# Side-chain changes in a minibinder against a Megasphaera Rpn family protein

The target was an Rpn family recombination-promoting nuclease/putative transposase from Megasphaera, or possibly one domain of it.

Target sequence: MSDPVMKEVVNAEMAFTEDEIMRRQYAQREKALRDYRSDMAEARREGEQKGRREGEQKGRREGEQKGRREEKVSIAVNMLRLGIDVSHITAATGLSIADVELLKAKLT

The site lay in the helical C-terminal region, where exposed hydrophobic side chains adjoined a charged stretch. The binder was a helical miniprotein of 94 residues.

Starting binder sequence: SPEVRKLRGKIQSLRGIIRNLRYFDEASEVLALAQAIAAKFERQIEDEDDRQEIAELAEGVAEAGTAAEKRAALAILLNDIIEILQRIIARLQS

This is the structural model for those sequences.
């Protein structure tokens, strides 16, 4: 890092104003939001179409319900790791108090 | 640093929630999620400006109409909390 060219590059980045760094961070948030929205619309459409086509109503419904429950369990685990109360987790995820308490016990 | 590791764990958990927001099709569920997370971080974050920002973004989730609009507002809130935690980590490591 004593290379004069490398030091000049680092100094140029450090001369970047705090306002421009904040604007880049906002632009990154805006892009993440757009990507999230686009991904959600596409994934939802694709999942519903696939489920409708691939199977008998029973198999499609069961696969979608299982996948949705597994993802809500994942969110509940993350909420538990954040220290959020069981009652709030059940309200947000629709999981039973017993199921959330079981998940909490496995984490401790 | 145990403090930095704890904060990084919180960031990882928040990112996991963002990735799974698509499974919340009901506005009431999204609102409950936003309120629980915002309340938790408002109690933990010491900087008053950061707490106020979280409260305002959480209010934005409540004011949004459809589940899709609420999910978009919640993603903004959660990313803002992540940025706050990243700033705290940077201070602890400086």
């Amino acid at each position: 890092m004593s290379d004069p060219v490398m030091k000049e590059v680092v100094n140029a980045e450090m001369a970047f104003t705090e306002d421009e760094i904040m604007r880049r961070q906002y632009a990154q948030r805006e892009k993440a939001l757009r990507d999230y929205r686009s991904d959600m619309a596409e994934a939802r459409r694709e999942g519903e179409q696939k489920g409708r086509r691939e199977g008998e109503q029973k198999g499609r419904r069961e696969g979608e319900q299982k996948g949705r429950r597994e993802e809500k369990v994942s969110i509940a685990v993350n909420m538990l790791r954040l220290g959020i109360d069981v009652s709030h987790i059940t309200a947000a995820t629709g999981l039973s108090i017993a199921d959330v308490e079981l998940l909490k016990a496995k984490l401790t | 640093s145990p403090e930095v590791r704890k904060l990084r764990g919180k960031i990882q958990s928040l990112r996991g929630i963002i990735r799974n927001l698509r499974y919340f099709d009901e506005a009431s569920e999204v609102l409950a999620l936003a309120q629980a997370i915002a309340a938790k971080f408002e109690r933990q974050i010491e900087d008053e400006d950061d707490r106020q920002e979280i409260a305002e973004l959480a209010e934005g989730v409540a004011e949004a109409g459809t589940a899709a609009e609420k999910r978009a507002a919640l993603a903004i809130l959660l990313n803002d909390i992540i940025e706050i935690l990243q700033r705290i980590i940077a201070r602890l490591q400086s």

Target Arg68, Glu71 and Lys72 formed the charged end of the site, while target Ile75, Met79, Leu82, Ile84 and Ala92 supplied nonpolar surface. The binder met them with its first two helices and the connecting loop. All structures and binding effects described here were computed, and none was measured. Each round was compared with the reference, the best design up to that point, which was initially the starting binder.

1. K10I/L21V/L33Y gave a far poorer predicted binder. In the reference, binder Lys10 and Leu21 in helix 1 rested against target Leu82 and Tyr36, respectively, and binder Leu33 in helix 2 lay on target Met79 and Ala92. The variant could not be placed reliably on the target. A bulky, partly polar tyrosine may have suited that nonpolar patch badly, but its effect was not separated from those of the other changes.

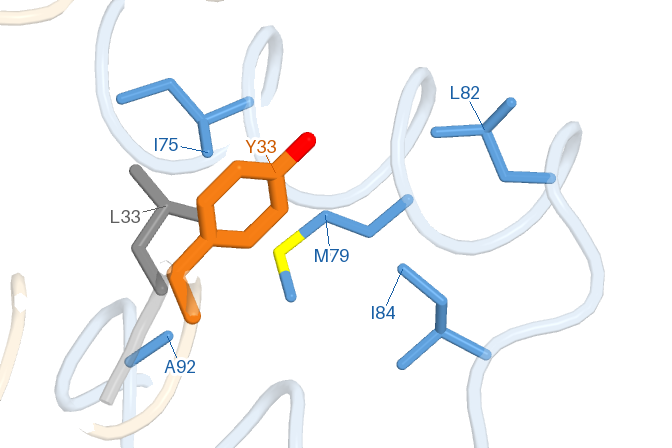
L33Y is shown with target Ile75, Met79, Leu82, Ile84 and Ala92, with the old side chain gray, the new one orange and target residues blue. Here and below, any dashes link polar atoms that lie close in one sampled model; some don't hold up in repeat predictions, and the text doesn't count them.

2. D80T left the modelled interface about as good as before, and the reference stood. Neither aspartate nor threonine at this position in binder helix 4 made a lasting contact with the target, which probably explains why removing the charge mattered little.

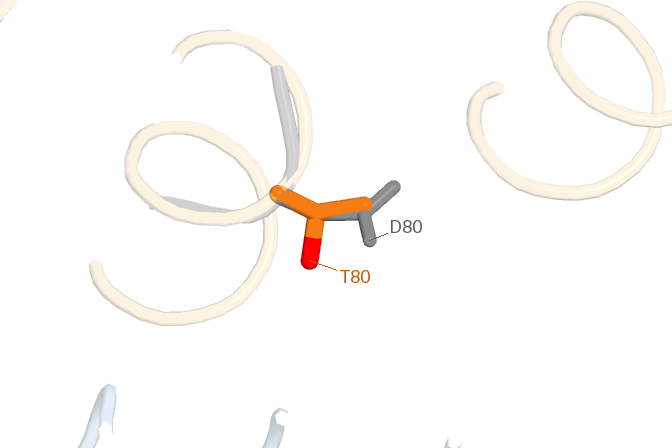
D80T is shown with the old binder laid onto the new pose and no target residue close enough to draw.

3. With L14Y/L33Y/R71K, the modelled interface deteriorated. The binder adopted a different pose, in which its Tyr33 lay against target Tyr36, Asp39 and Met40 and hydrogen-bonded to that aspartate. Binder position 14 in helix 1 exchanged packing on target Leu82 for a glancing contact with target Asp39, and binder position 71 in helix 4 lost a faint contact with target Tyr36. The tyrosines may have been too large for the surface that the leucines had covered.

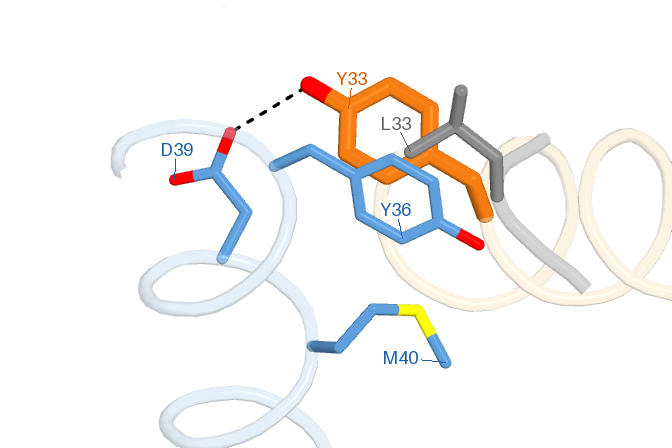
L33Y is shown with target Tyr36, Asp39 and Met40, with the old binder laid onto the new pose.

4. The single change I37W made a much poorer predicted binder. Binder Ile37 in helix 2 had only grazed target Ile84, yet with tryptophan no dependable complex emerged. There was probably too little room for an indole ring, either against the target or between the binder's own helices. A light contact need not mean that there is space to fill.

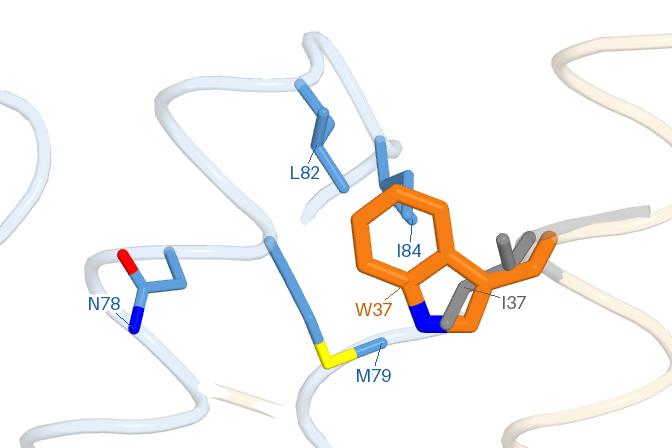
I37W is shown on the earlier design's pose, beside target Asn78, Met79, Leu82 and Ile84.

5. After I17F/L21V/E29L, the modelled interface deteriorated severely. Binder Ile17 in helix 1 had packed against target Asn78, binder Leu21 had met target Tyr36, and binder Glu29 in helix 2 had formed a salt bridge with target Lys72. The variant's placement was uncertain. Crowding by the phenyl ring and loss of the charge pair were both plausible causes.

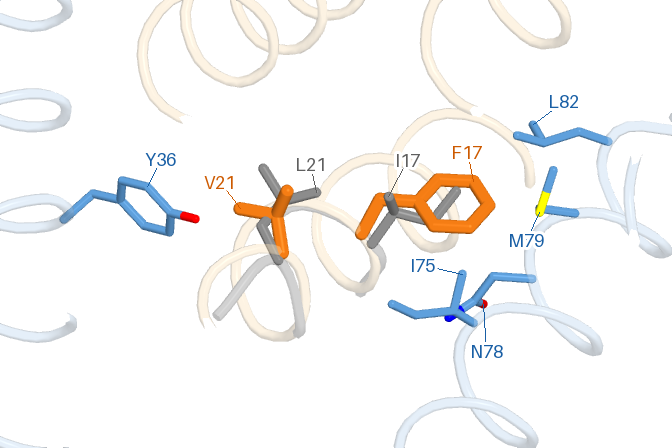
I17F/L21V is shown on the earlier design's pose, with target Tyr36, Ile75, Asn78, Met79 and Leu82.

6. I17V/I18W/I76Y made no appreciable difference to predicted binding and was not kept. The smaller binder Val17 packed against target Ile75 instead of Asn78, and binder Phe24 gained contact with target Lys72. Binder position 18 stayed clear of the target, while binder position 76 in helix 4 lost its contact with target Leu33. The large rings were presumably tolerated because they lay outside the interface.

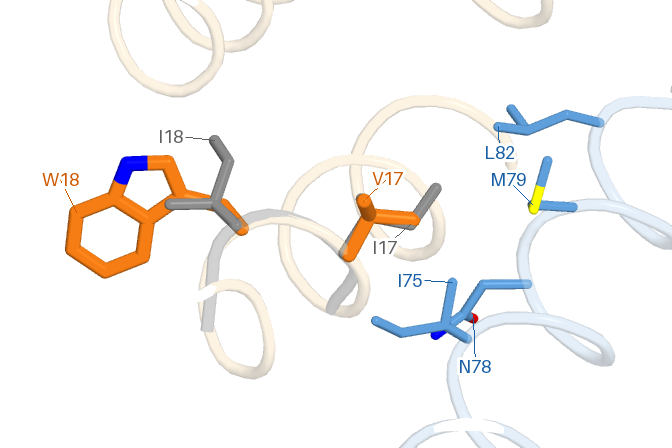
I17V/I18W is shown with target Ile75, Asn78, Met79 and Leu82.

7. K10G/I17E/A72L produced a far poorer predicted binder, for which no convincing pose was found. Glycine removed the binder side chain that had rested on target Leu82, and it generally destabilizes helices. Glutamate put a charge where binder Ile17 had met target Asn78, near nonpolar surface, and leucine enlarged a helix 4 residue that had brushed target Leu33. Any of these could have contributed.

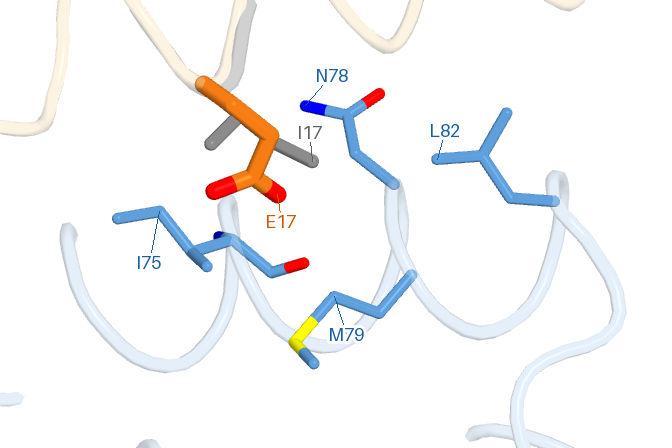
I17E is shown on the earlier design's pose, with target Ile75, Asn78, Met79 and Leu82.

8. The charge reversal E83K yielded neither a better nor a poorer predicted binder and was set aside. Although the pose shifted, this residue in binder helix 4 had no persistent target partner with either charge.

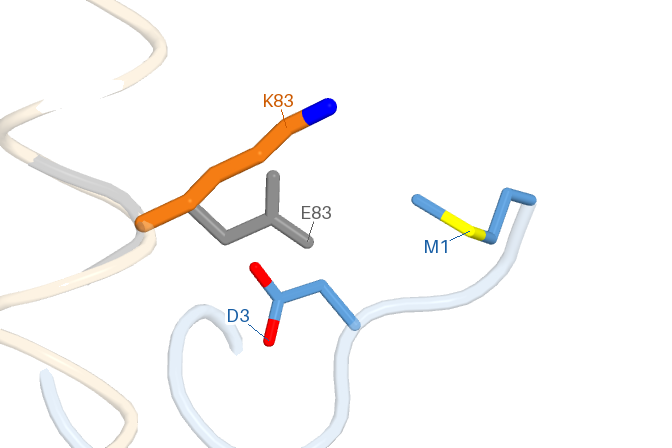
E83K is shown with target Met1 and Asp3, with the old binder laid onto the new pose.

9. With Y23G the modelled interface improved, and this variant became the reference. Binder Tyr23, at the end of helix 1, had packed against target Glu71 and made a backbone hydrogen bond to target Arg68. Glycine made its backbone hydrogen bond to target Glu71 instead. Binder Ile17 and Leu33 now reached target Ile75, and binder Phe24 reached target Lys72. Removing the ring apparently allowed neighboring residues to settle more closely on the target helix.

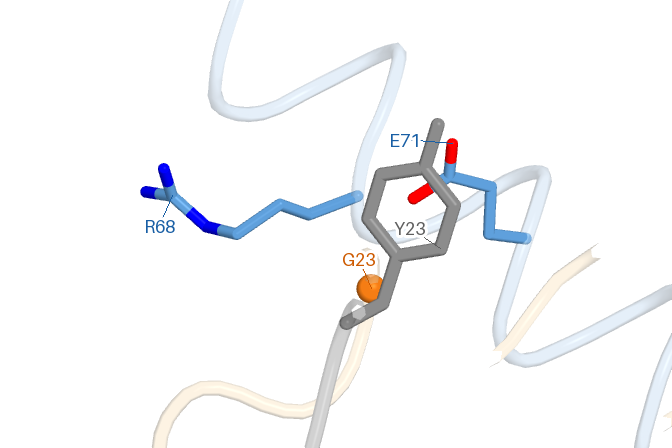
Y23G is shown with target Arg68 and Glu71.

10. L21A/A36S/Q44E left predicted binding essentially level and was not carried forward. All three binder positions kept the same marginal contacts: 21 with target Ile75, 36 with target Met79, Ile84 and His88, and 44 with target Leu82. These loose contacts on helices 1 and 2 seemed to accommodate a shorter side chain, an added hydroxyl and a new charge.

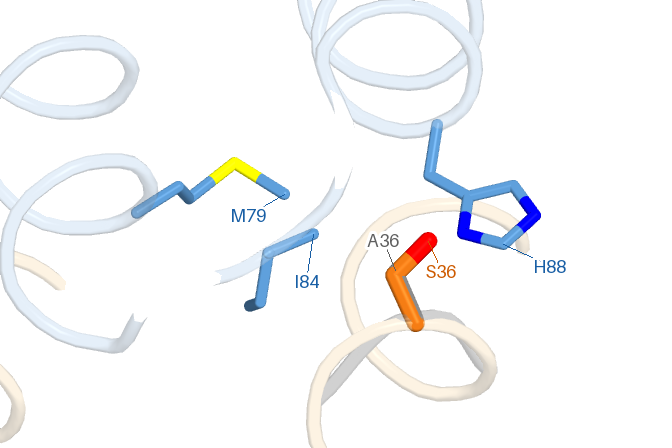
A36S is shown with target Met79, Ile84 and His88, with the old binder laid onto the new pose.

11. N20Y/G23R/D25G gave a better predicted binder, which replaced the reference. In helix 1, binder Tyr20 lay across target Glu71, Ser74 and Ile75 but lacked the asparagine's hydrogen bond to that serine. Binder Arg23 formed a salt bridge with target Glu71, whereas Gly25 in the binder loop gave up the one with target Arg68. Binder Ala32 also gained packing on target Ala91, and binder Ile17 lost it on target Ile75. This round alone could not assign the gain to any one change.

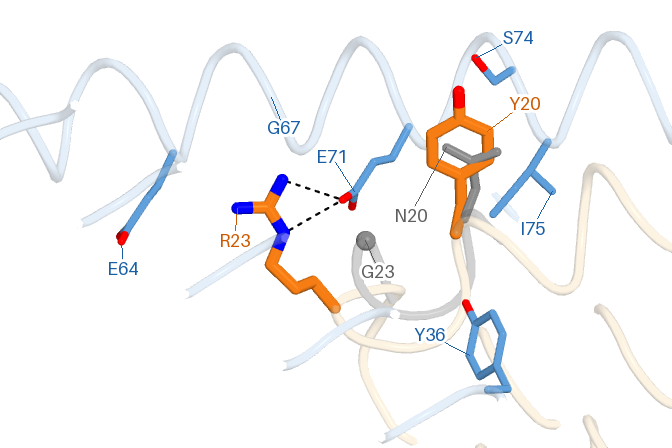
N20Y/G23R is shown with target residues including Glu71, Ser74 and Ile75, with the old binder laid onto the new pose.

12. On the reversion G25D, the modelled interface deteriorated, so glycine was retained. Binder Asp25 recovered its salt bridge with target Arg68, but binder Leu33 lost contact with target Ile75. This isolated glycine as the preferred residue in this background. Its backbone freedom may have let the loop seat the helices better, outweighing an exposed charge pair.

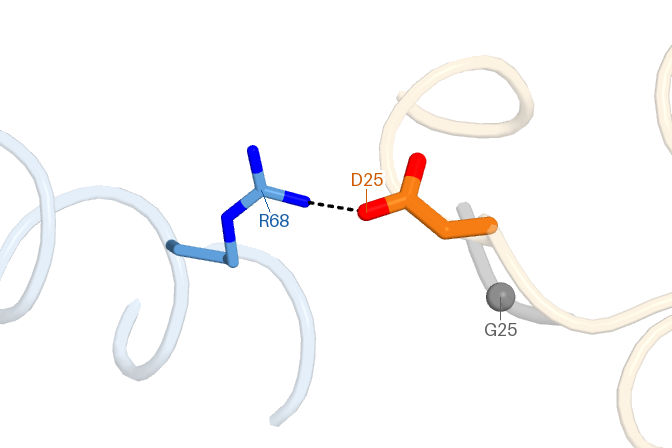
G25D is shown with target Arg68, with the old binder laid onto the new pose.

13. I17L/E56D/I76L was a poorer predicted binder. In a shifted pose, binder Leu17 met target Ile75 and Asn78, binder Tyr20 hydrogen-bonded to target Ser74, and binder Ile37 packed against target Ile84. However, binder Leu33 drew away from target Ile75 and Ala92, and binder position 76 from target Arg29. Binder position 56 in helix 3 remained outside the interface. The new contacts perhaps failed to compensate for looser packing around binder Leu33.

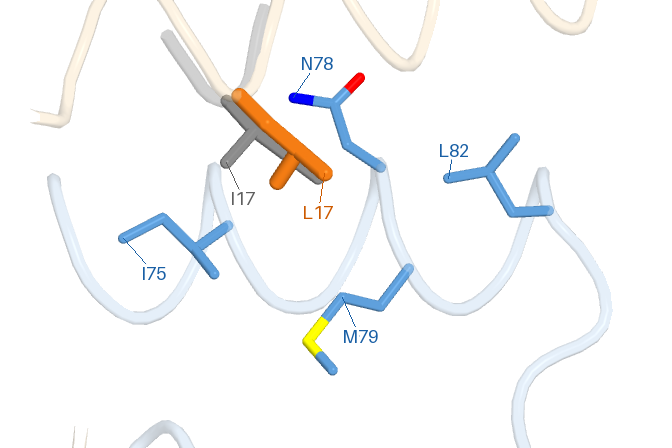
I17L is shown with target Ile75, Asn78, Met79 and Leu82.

14. Predicted binding held steady with E56D/I76K/E83R, and the reference stayed. The pose shifted and binder position 76 again lost target Arg29, while none of the new side chains engaged the target consistently. Since E56D and that loss were tolerated here, I17L was the likeliest cause of the decline in round 13.

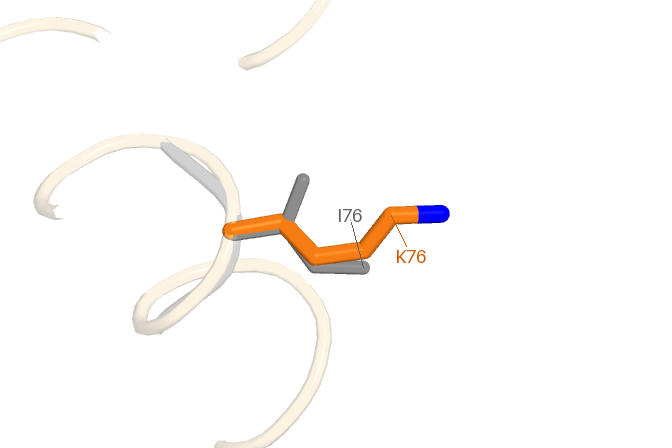
I76K is shown with the old binder laid onto the new pose and no target residue within drawing range.

15. R22Y/L33W/I37M caused the modelled interface to deteriorate sharply, leaving no reliable pose. Binder Arg22 in helix 1 had rested on target Met40, binder Leu33 had fitted among target Ile75, Met79 and Ala92, and binder Ile37 had skimmed target Ile84. Tryptophan probably overfilled the leucine's place, consistent with the tyrosine variants, although the accompanying changes could also have done harm.

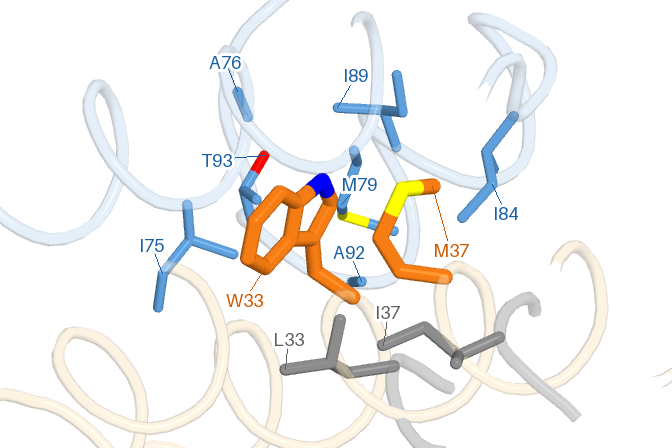
L33W/I37M is shown on the earlier design's pose, with target residues including Ile75, Met79, Ile84 and Ala92.

16. Y20N/R23G/F24L improved the modelled interface and became the reference. Binder Asn20 regained its hydrogen bond to target Ser74 while still packing against target Glu71, Ser74 and Ile75. Binder Gly23 replaced the salt bridge to target Glu71 with a backbone hydrogen bond. In the loop, binder Leu24 covered target Lys72 and Ile75 as phenylalanine had. The smaller leucine may have fitted more easily, but it was not tested apart from the two reversions.

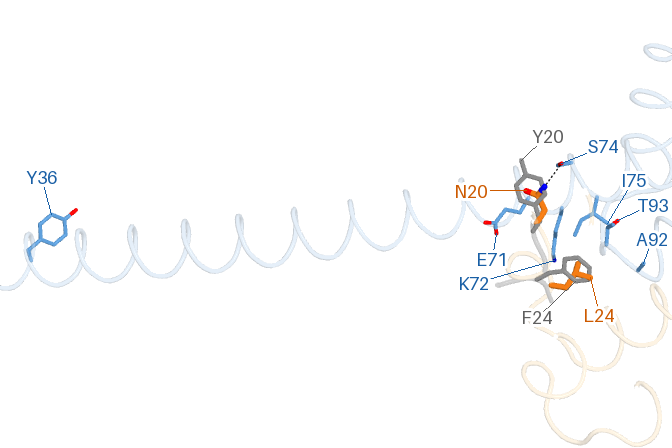
Y20N/F24L is shown with target residues including Glu71, Lys72, Ser74 and Ile75.

17. K10Q/S13A/R22P was a comparable predicted binder and was not adopted. Binder Gln10 still touched target Leu82, and binder Ala13 still touched target Asn78 and Leu82, suggesting that neither the charge nor the hydroxyl was essential. Binder Pro22, near the end of helix 1, only brushed target Arg68 and Glu71. Binder Lys40 moved its hydrogen bond from the backbone of target Gly83 to that of target Leu82 and lost its packing on target Gly83 and Ile84.

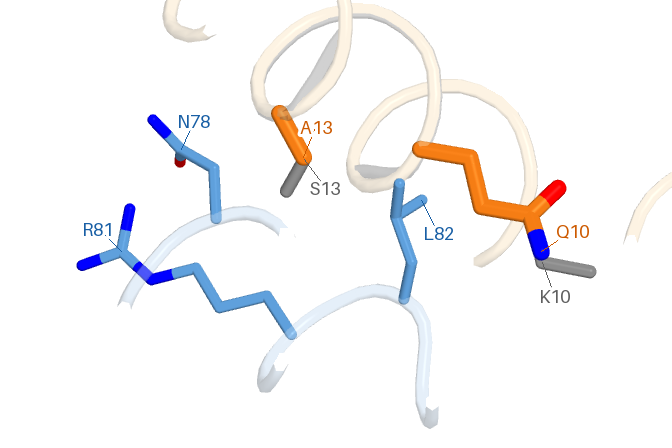
K10Q/S13A is shown with target Asn78, Arg81 and Leu82, with the old binder laid onto the new pose.

18. With K40L, the modelled interface neither improved nor deteriorated, and lysine was kept. Binder Lys40 in helix 2 had lain against target Gly83 and Ile84 and hydrogen-bonded to the glycine backbone. Leucine packed against target Leu82 and Ile84, and binder Ala36 also settled onto target Ile84. Nonpolar contact seemingly offset the lost hydrogen bond.

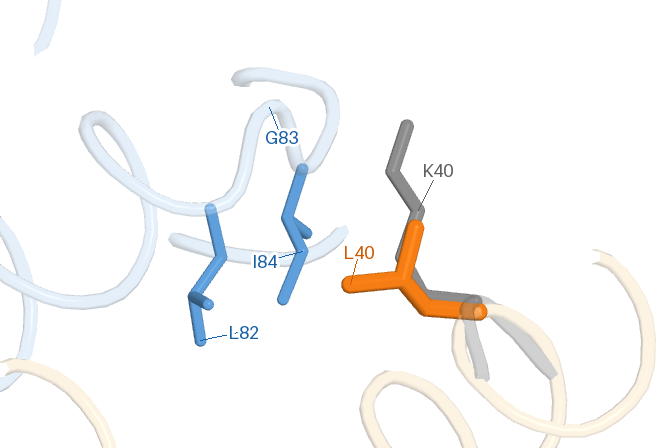
K40L is shown with target Leu82, Gly83 and Ile84.

19. G23Y/L33I/K40L resulted in a poorer predicted binder. Binder Tyr23 rested on target Glu71 without glycine's backbone hydrogen bond, and binder Ile33 kept target Met79 and Ala92 but no longer reached target Ile75. Binder Leu40 met target Leu82, and binder Ala36 again met target Ile84. Because K40L alone had been neutral, the cost probably came from the tyrosine, as round 9 suggested, from the differently branched isoleucine, or from both.

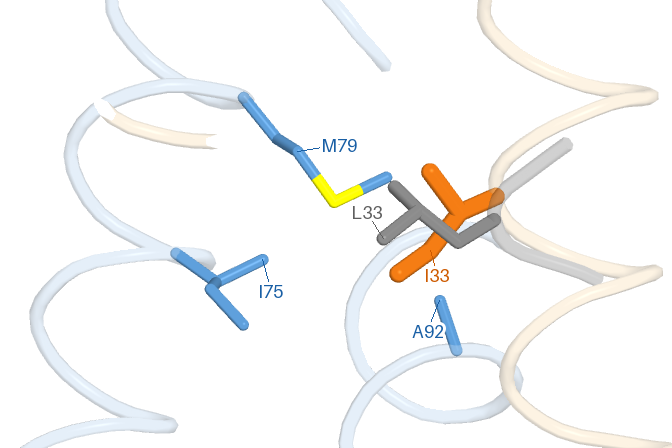
L33I is shown with target Ile75, Met79 and Ala92.

The best design was that of round 16, which differed from the start by Y23G/F24L/D25G. It was a far better predicted binder than the start, and its interface was modelled with confidence.

Final binder sequence: SPEVRKLRGKIQSLRGIIRNLRGLGEASEVLALAQAIAAKFERQIEDEDDRQEIAELAEGVAEAGTAAEKRAALAILLNDIIEILQRIIARLQS

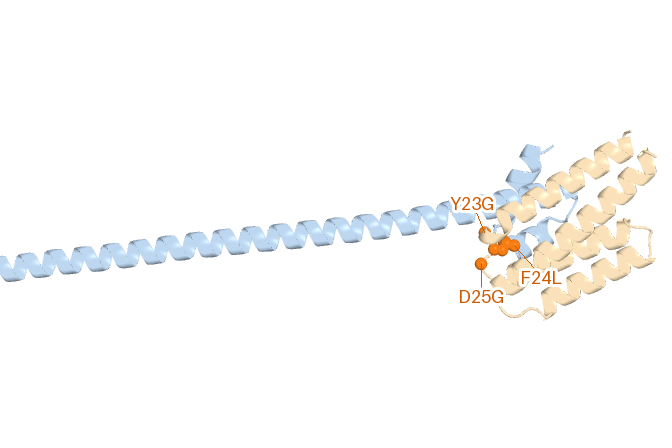
The final complex is shown with the target pale blue, the binder pale orange and the side chains that differ from the start as orange spheres.

The predictions favored medium-sized aliphatic side chains at the center of the interface: binder Leu33 against target Ile75, Met79 and Ala92, binder Ile17 against target Asn78, binder Ile37 against target Ile84, and binder Leu24 against target Lys72 and Ile75. Binder Leu14 and Phe41 helped cover target Leu82. At the charged end, the preferred design had glycines at binder positions 23 and 25, a hydrogen bond from binder Asn20 to target Ser74, and a salt bridge from binder Glu29 to target Lys72. Binder positions 10, 13, 36 and 40 accepted some substitutions, and changes in helices 3 and 4 brought no predicted gain.

On the binder, single changes argued against tryptophan at 37, tyrosine at 23 and aspartate at 25, despite the aspartate's salt bridge. Aromatic residues at 33, and phenylalanine, glutamate or leucine at 17, appeared only in poorer predicted binders, though always alongside other changes. Overall, the models favored a compact, flexible turn and closely fitted hydrophobic packing over added bulk.